# Antibody Fv mutations against a DUF1659 protein

The target was a DUF1659 domain-containing protein from *Secundilactobacillus*.

Target sequence: MNNLWKKTTLTVILHDEISDKPVKKSYGNVIQGFSTDAVDTFAQGLATLTGLTLDHVEATNVSTMAEI

Starting Fv, numbered sequentially along each chain: VH: QVQLVQSGAEVKKPGASVKVSCKASGYTSNVDLISWVRQAPGQGIEWMGWIILPIGMTNYAQKVQGRVTMTTDRSTSTAYMDLRSLRSDDTAVYYCARSALIRDGNGVDFDALAVWGQGTTVTVSS VL: DVVMTQSPLSLPVTLGQPASISCRSSQSLLISNGDNLFNWFQQRPGQSPRRLIYKASNRDSGVPDRFSGSGSGTDFTLKISRVEAEDVGFYYCMQDYSDTFTFGGGTKVEIK

This is the structural model for those sequences.
Amino acid sequence: MNNLWKKTTLTVILHDEISDKPVKKSYGNVIQGFSTDAVDTFAQGLATLTGLTLDHVEATNVSTMAEI
Amino acid sequence: QVQLVQSGAEVKKPGASVKVSCKASGYTSNVDLISWVRQAPGQGIEWMGWIILPIGMTNYAQKVQGRVTMTTDRSTSTAYMDLRSLRSDDTAVYYCARSALIRDGNGVDFDALAVWGQGTTVTVSS
Amino acid sequence: DVVMTQSPLSLPVTLGQPASISCRSSQSLLISNGDNLFNWFQQRPGQSPRRLIYKASNRDSGVPDRFSGSGSGTDFTLKISRVEAEDVGFYYCMQDYSDTFTFGGGTKVEIK
């Protein structure tokens, strides 16, 4: 059985210091083998663009489990 | 120093698709956000979405959600915008524009839409 | 979405005279470090847009000093101290405060 990559979604977890609530933003179409340094740069940039505080980033990978 | 060169004009019929390319040249040492916008004849500028190089992540404007796909080819430093199910009101000049995300000691600076392509005219007519 | 409202829609000016364009955002564009995530663009007839001003008040490289940007929060102004013939065209404000960028409706500057 082979693990065949299908897609990756990145979810940026931000924190609104005023409301004390999390803000999640998800982005699809992420390439396989993405650079974590590039993701960190984007996530920090998104915090700047929204005026929110960066908490962390989550990667969700979907793979097809092929038979035999 | 960075330049964006777009593919040539397209004439399409309603229901067809168009794929516009945007090739970057010059130094690209930062994470780049390539935006696509359009401008219908005699109209203002409408943002369609962006794609992050080199990650591939996309974000689409609600108006074109479901009809647009933005992709990248890292080997050629080229971004693509594919718009499907064309309608006559998709007739516009399509631009790509580059925003750089620049890491410094104080975080990340966002250099919004500093460089623009020359535009690609897409005409959708019966 | 952040709505950007420009005024006026059309601005006929005399060569050598000042011009002023206003833009209002539906929410504050000021972030905690004191920057405003707000930009001005120029589009000359038949050309691509060109950034003039970034972060509300900073002139881009190669932009003449007759262009100046001011304002903070929700209200922003672009000024041309002495209009030249090459300044004819459309001017757009744009916010980059969110992950969905929006432009103002544009202001046509023309010589009367």

All structures and changes in binding described here were computed, not measured.

## Heavy-chain Met57→Tyr and Arg103→Lys

Met57 in CDR-H2 packed against target Leu10, Tyr27, Val30 and Phe42. Arg103 in CDR-H3 formed a salt bridge with target Asp40 and hydrogen bonds with Thr41 and the Asp37 backbone. Predicted affinity decreased sharply. No reliable complex emerged, leaving the cause unclear.

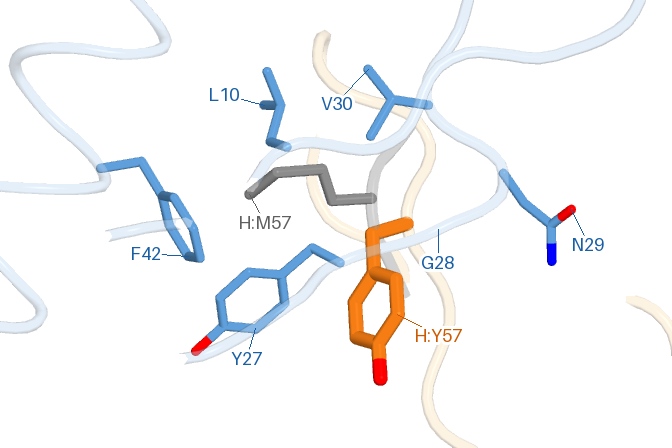
Heavy-chain Met57→Tyr (old side chain gray, new orange) with target Leu10, Tyr27, Val30 and Phe42 (blue). The close-ups each come from a single predicted structure, whose polar contacts are dashed; only those that persist from model to model count as bonds in the text.

## Heavy-chain Thr58→Tyr and Arg103→Asn

Thr58 hydrogen-bonded backbone to backbone with target Gly28 and touched Asn29, while Arg103 held Asp40 and Thr41. The pair was predicted to weaken binding greatly. Tyr58 touched the loop without that hydrogen bond, and the short, neutral Asn103 made no lasting contact. Either loss could have mattered.

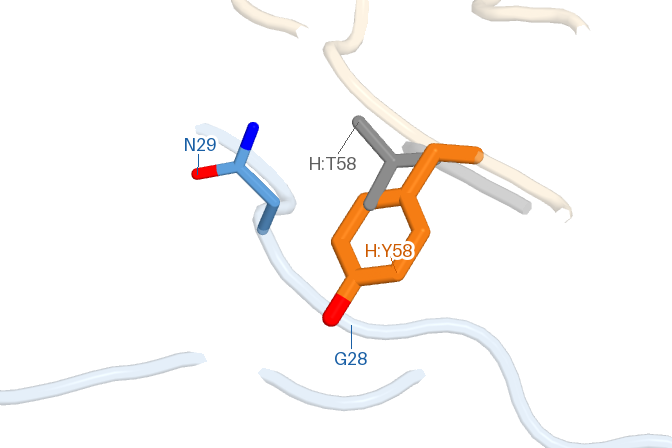
Heavy-chain Thr58→Tyr with target Gly28 and Asn29.

## Light-chain Asp96→Val, Tyr97→Asn and Asp99→Glu

In CDR-L3, Asp96 grazed target Leu49, Tyr97 hydrogen-bonded to Thr50, and Asp99 bonded to Lys25 and Tyr27. Predicted affinity hardly moved, and the starting design remained the running best. Val96 and Asn97 lost contact while Glu99 kept the salt bridge, suggesting that the Thr50 bonds were dispensable.

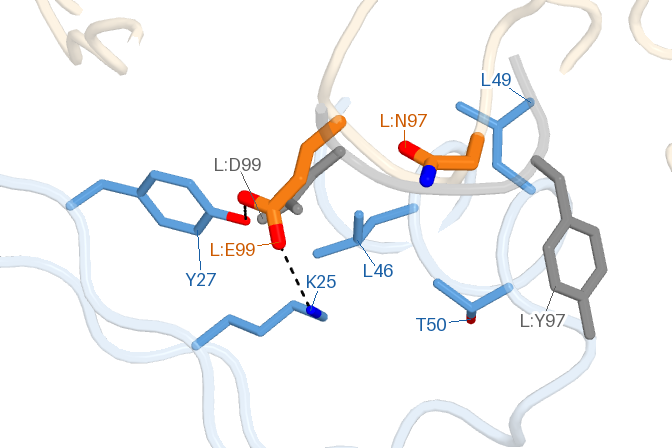
Light-chain Asp99→Glu and Tyr97→Asn with target Lys25, Tyr27 and Thr50.

## Heavy-chain Val31→Tyr, light-chain Ile31→Tyr and Ser98→Val

Val31 packed on target Ala38 and Thr41, Ile31 brushed Thr48 and Gly51, and Ser98 made a backbone hydrogen bond with Leu49. This mutant was inferior by the score. Heavy-chain Tyr31 bonded to target Asp37, and both light-chain replacements gained packing. However, Ser98's bond vanished and heavy-chain Leu101 lost target Thr41 and Phe42, perhaps outweighing those gains.

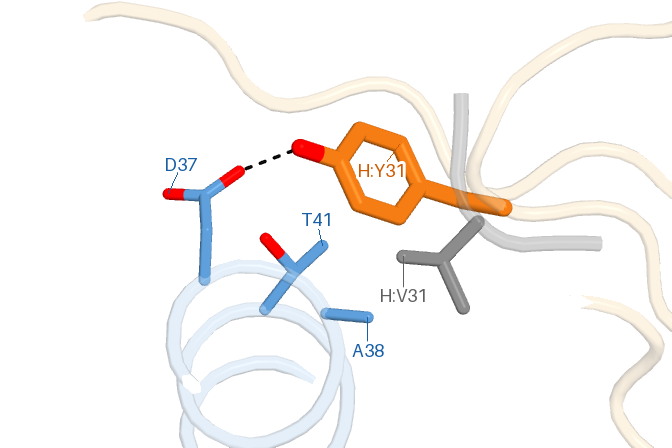
Heavy-chain Val31→Tyr with target Asp37, Ala38 and Thr41.

## Heavy-chain Ile55→Trp and Arg103→Met

Ile55 packed on target Ala38 and Val39 and bonded to the Ile31 backbone, while Arg103 paired with Asp40. These mutations were expected to hurt badly. Without a trustworthy pose, tryptophan's bulk and the missing charge both remained possible causes.

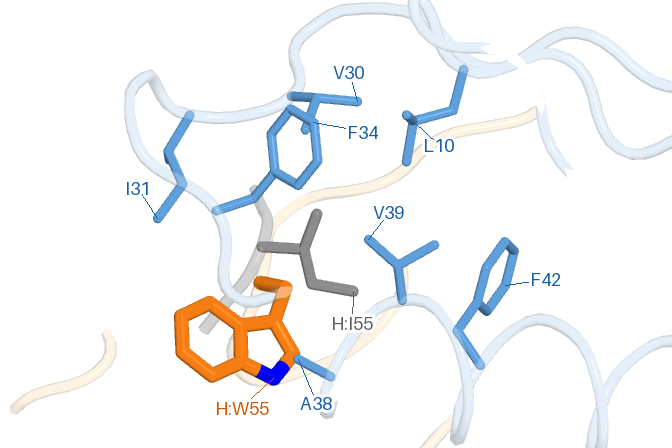
Heavy-chain Ile55→Trp with target Ile31, Phe34, Ala38 and Val39.

## Heavy-chain Leu101→Gln

Leu101 in CDR-H3 lay against Thr41 and Phe42 of the target helix. This single mutation caused a large decrease in predicted affinity. Gln101 only skimmed the helix, probably because a polar amide suited the hydrophobic surface around Phe42 poorly.

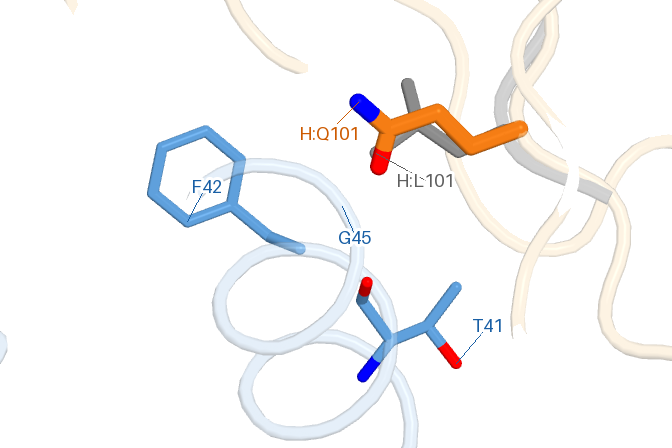
Heavy-chain Leu101→Gln with target Thr41, Phe42 and Gly45.

## Heavy-chain Arg103→Leu

Arg103 made polar contacts with target Asp37, Asp40 and Thr41. Leucine alone was predicted to weaken binding. It packed on target Thr41 and Gln44, which apparently did not repay the lost salt bridge and hydrogen bonds in this design.

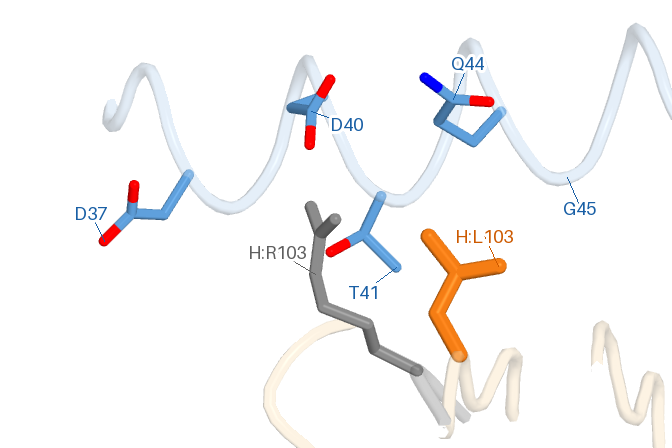
Heavy-chain Arg103→Leu with target Asp40, Thr41 and Gln44.

## Heavy-chain Thr58→Val and Phe110→Ile

Thr58 bonded to target Gly28, and Phe110 in CDR-H3 packed on Leu49. The mutant was level with the running best by the score and was not kept. Both contacts survived, as might be expected for a backbone bond and an exchange of hydrophobic side chains.

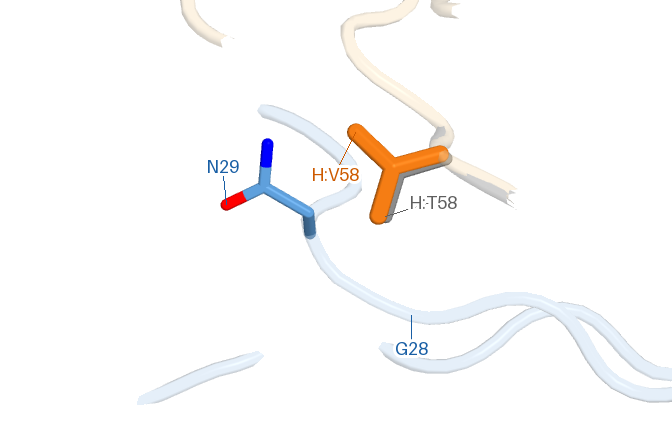
Heavy-chain Thr58→Val with target Gly28 and Asn29.

## Heavy-chain Asn59→Leu and Leu101→Ile

Asn59 rested on target Tyr27, and Leu101 on Thr41 and Phe42. Binding was predicted to stay about the same, so neither mutation was adopted. Both replacements retained those contacts. Isoleucine, unlike glutamine, presumably preserved the hydrophobic fit at position 101.

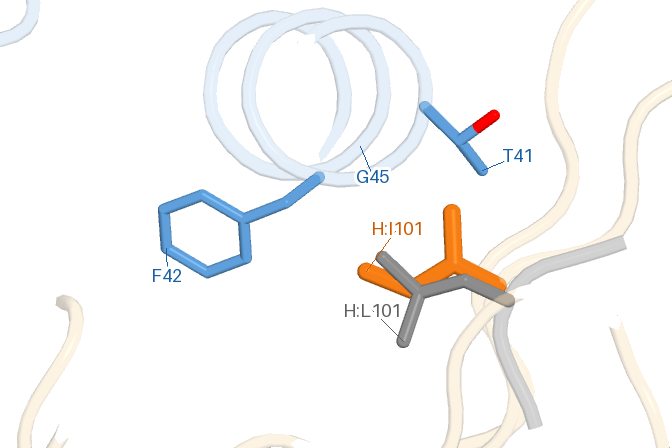
Heavy-chain Leu101→Ile with target Thr41, Phe42 and Gly45.

## Heavy-chain Ile52→Lys and Arg103→Met, light-chain Tyr97→Phe

Ile52 touched target Phe42, Arg103 paired with Asp40, and Tyr97 bonded to Thr50. Together, the mutations were expected to reduce affinity severely. No dependable pose was found. A charge beside target Phe42 may have been costly, but its effect was not isolated.

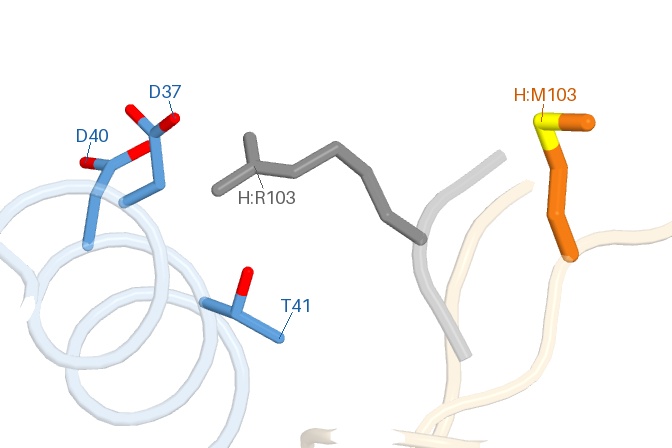
Heavy-chain Arg103→Met, laid onto the earlier pose, with target Asp37, Asp40 and Thr41.

## Heavy-chain Met57→Glu, light-chain Ile31→Tyr and Asp99→Glu

Met57 occupied the hydrophobic patch around target Phe42, Ile31 grazed Thr48, and Asp99 paired with Lys25. The mutant was far inferior by the score. The pose shifted: Glu57 took over target Lys25, Glu99 and Tyr31 made only faint contact, and heavy-chain Trp50 lost target Tyr27 and Phe42. The new salt bridge may have come at the expense of aromatic packing.

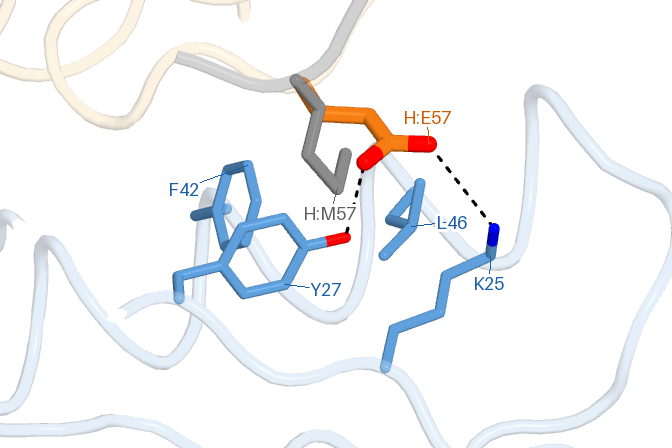
Heavy-chain Met57→Glu with target Lys25, Tyr27 and Phe42, the old binder laid onto the new pose.

## Light-chain Leu37→Met and Tyr97→Arg

Leu37 in CDR-L1 packed on target Leu49, and Tyr97 packed on and bonded to Thr50. Predicted affinity increased, making this the running best. Met37 still touched Leu49, and Arg97 bonded to the Thr50 backbone. Arginine can complement the exposed carbonyls at a helix end, but the contacts did not explain the gain or show which mutation produced it.

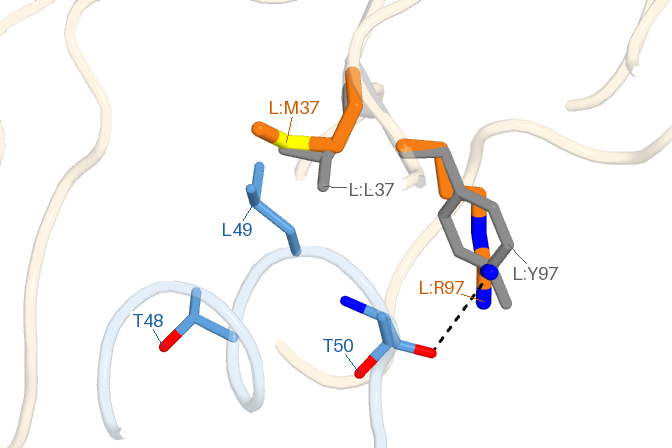
Light-chain Tyr97→Arg and Leu37→Met with target Thr48, Leu49 and Thr50.

## Heavy-chain Leu101→Ala, light-chain Asp99→Glu

In the running best, Leu101 packed on target Phe42, and Asp99 bonded to Lys25 and Tyr27. The combination was expected to hurt. Glu99 kept both bonds, whereas Ala101 no longer reached Phe42, making the smaller side chain the likelier cause.

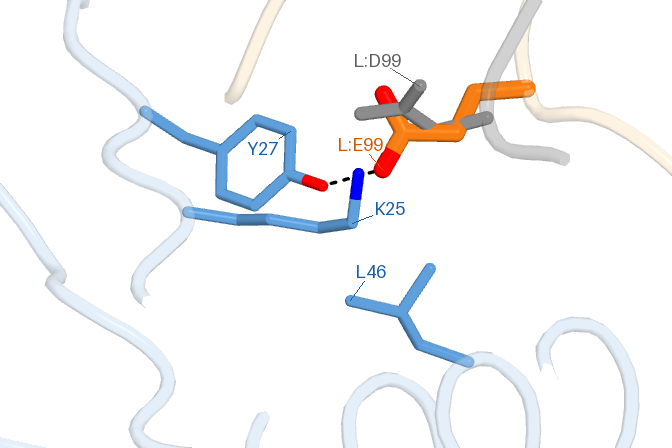
Light-chain Asp99→Glu with target Lys25, Tyr27 and Leu46.

## Heavy-chain Ile55→Phe and Val108→Gln, light-chain Ser98→Gln

Ile55 touched target Ala38 and Val39, and Ser98 grazed Leu49. Val108 packed on target Thr41, Gln44 and Gly45, its backbone bonding to Thr48. The three mutations were predicted to weaken binding. Phe55 added packing on target Ile31 and Phe34, and Gln98 brushed Thr50. Gln108 retained only Gln44, so poorer coverage of the helix may have dominated.

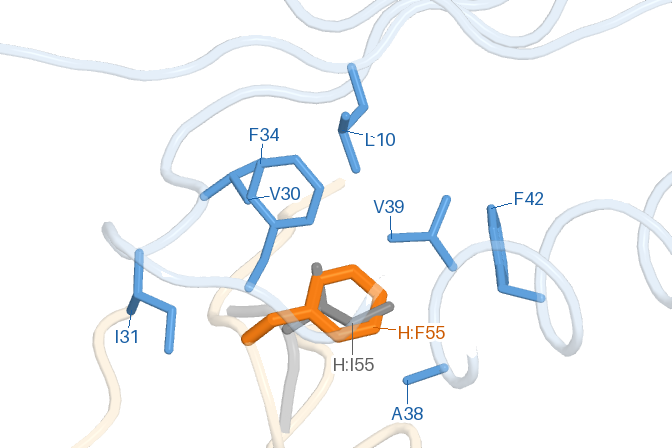
Heavy-chain Ile55→Phe with target Ile31, Phe34, Ala38 and Val39.

## Heavy-chain Gly56→Arg, Met57→Gly and Arg103→Leu

Gly56 bonded to target Asn29, Met57 packed around Tyr27 and Phe42, and Arg103 held Asp40. Predicted affinity was essentially unchanged, and the running best stayed. Gly57 and Leu103 made little or no contact, but Arg56 packed on target Ile31, and heavy-chain Thr58 gained a bond to target Asn29. These gains may have compensated, so neither Met57 nor Arg103 appeared indispensable.

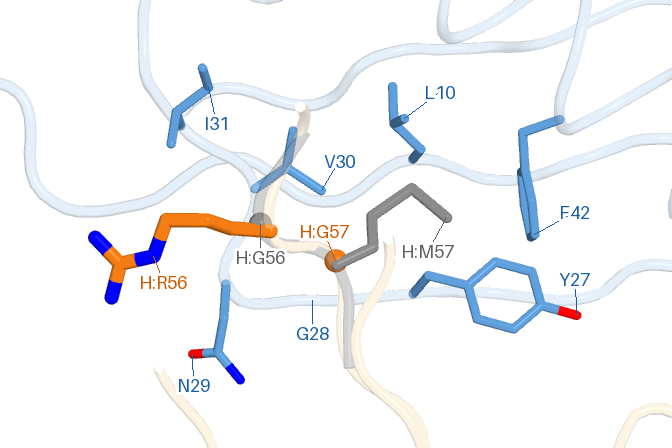
Heavy-chain Met57→Gly and Gly56→Arg with target Tyr27, Asn29, Ile31 and Phe42.

## Light-chain Asp96→Tyr

Asp96 made only glancing contact with target Leu49. Tyrosine was expected to enhance affinity and joined Met37 and Arg97 in the running best. Tyr96 packed on Leu49, and light-chain Arg97 gained packing and a hydrogen bond there. A ring probably suited the leucine better than a carboxylate and reached farther than the valine tried earlier.

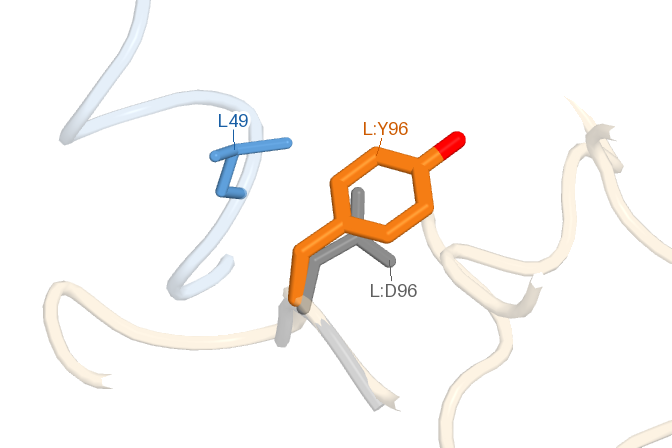
Light-chain Asp96→Tyr with target Leu49.

## Heavy-chain Val31→Ile, Ile51→Gln and Phe110→Ala

Val31 touched target Ala38 and Thr41, Ile51 brushed Asn29, and Phe110 packed on Leu49. The mutant was expected neither to help nor to hurt and was set aside. All three positions kept their contacts, suggesting that position 110 did not need a ring.

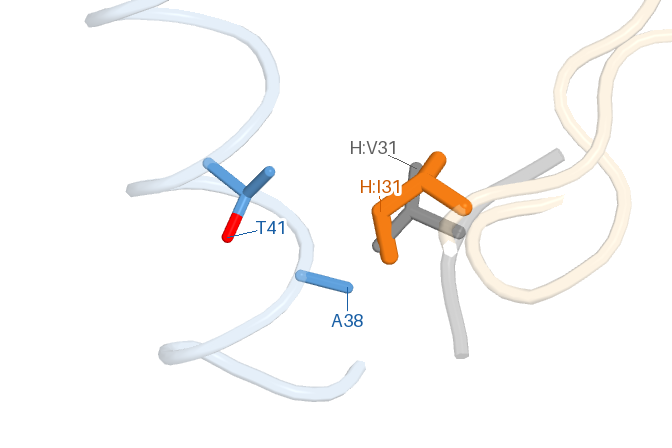
Heavy-chain Val31→Ile with target Ala38 and Thr41.

## Heavy-chain Pro54→Asp, Leu101→Phe and Leu113→Met

Pro54 packed on target Ala38, Leu101 on Thr41 and Phe42, and Leu113 had no lasting target contact. These mutations were predicted to strengthen binding and were kept. Phe101 spanned target Phe42, Gly45 and Leu49, while Asp54 only grazed Ile31 and Met113 stayed clear. A ring lying over the helix glycine was a plausible explanation, though it was never tested alone.

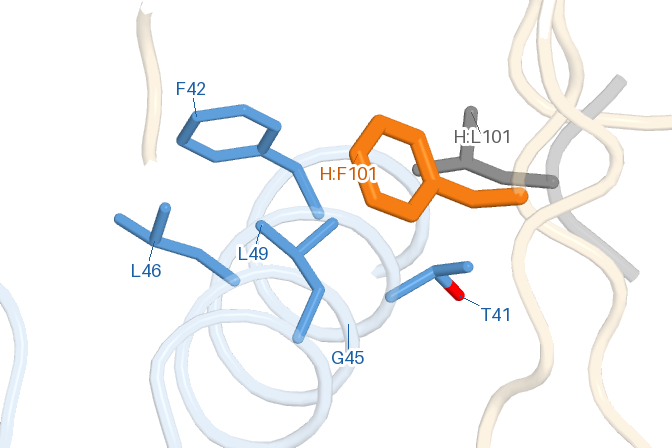
Heavy-chain Leu101→Phe with target Phe42, Gly45 and Leu49.

## The final design and the target's preferences

That mutant was the best overall, confidently modelled and far superior to the start by the score. It carried heavy-chain Asp54, Phe101 and Met113, and light-chain Met37, Tyr96 and Arg97.

Final Fv: VH: QVQLVQSGAEVKKPGASVKVSCKASGYTSNVDLISWVRQAPGQGIEWMGWIILDIGMTNYAQKVQGRVTMTTDRSTSTAYMDLRSLRSDDTAVYYCARSAFIRDGNGVDFDAMAVWGQGTTVTVSS VL: DVVMTQSPLSLPVTLGQPASISCRSSQSLLISNGDNMFNWFQQRPGQSPRRLIYKASNRDSGVPDRFSGSGSGTDFTLKISRVEAEDVGFYYCMQYRSDTFTFGGGTKVEIK

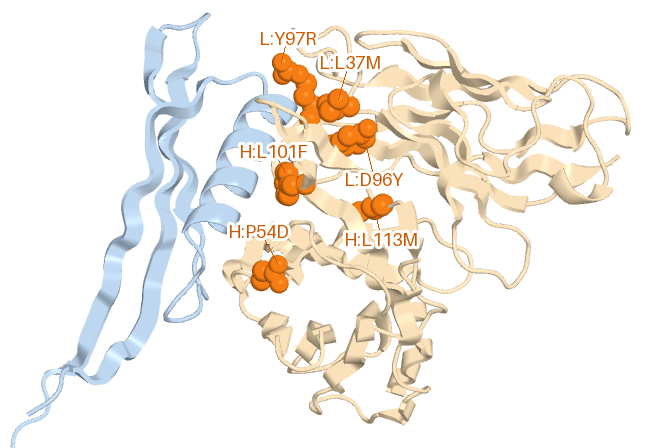
The final complex, with the target pale blue, the binder pale orange and mutated side chains as orange spheres.

The predictions favored hydrophobic coverage of the target helix from Phe42 to Leu49. This came from a sizeable nonpolar side chain at heavy-chain 101, supported by heavy-chain Trp50, Ile52, Met57 and Val108. Near target Leu49 and Thr50, they favored light-chain Tyr96, although its direct packing did not persist in the final model, and the Met37 and Arg97 pair.

Polar contacts bordered this core. Heavy-chain Arg103 met target Asp40 and Thr41, an acidic residue at light-chain 99 met target Lys25, and the CDR-H2 backbone bonded to the target's Gly28–Ile31 loop.

The predictions argued against glutamine at heavy-chain 101 and against removing heavy-chain Arg103 without compensation. Less certainly, since these came in combinations, they disfavored alanine at heavy-chain 101, charges at 52 or 57, aromatic rings at 55, 57 or 58, and glutamine at 108.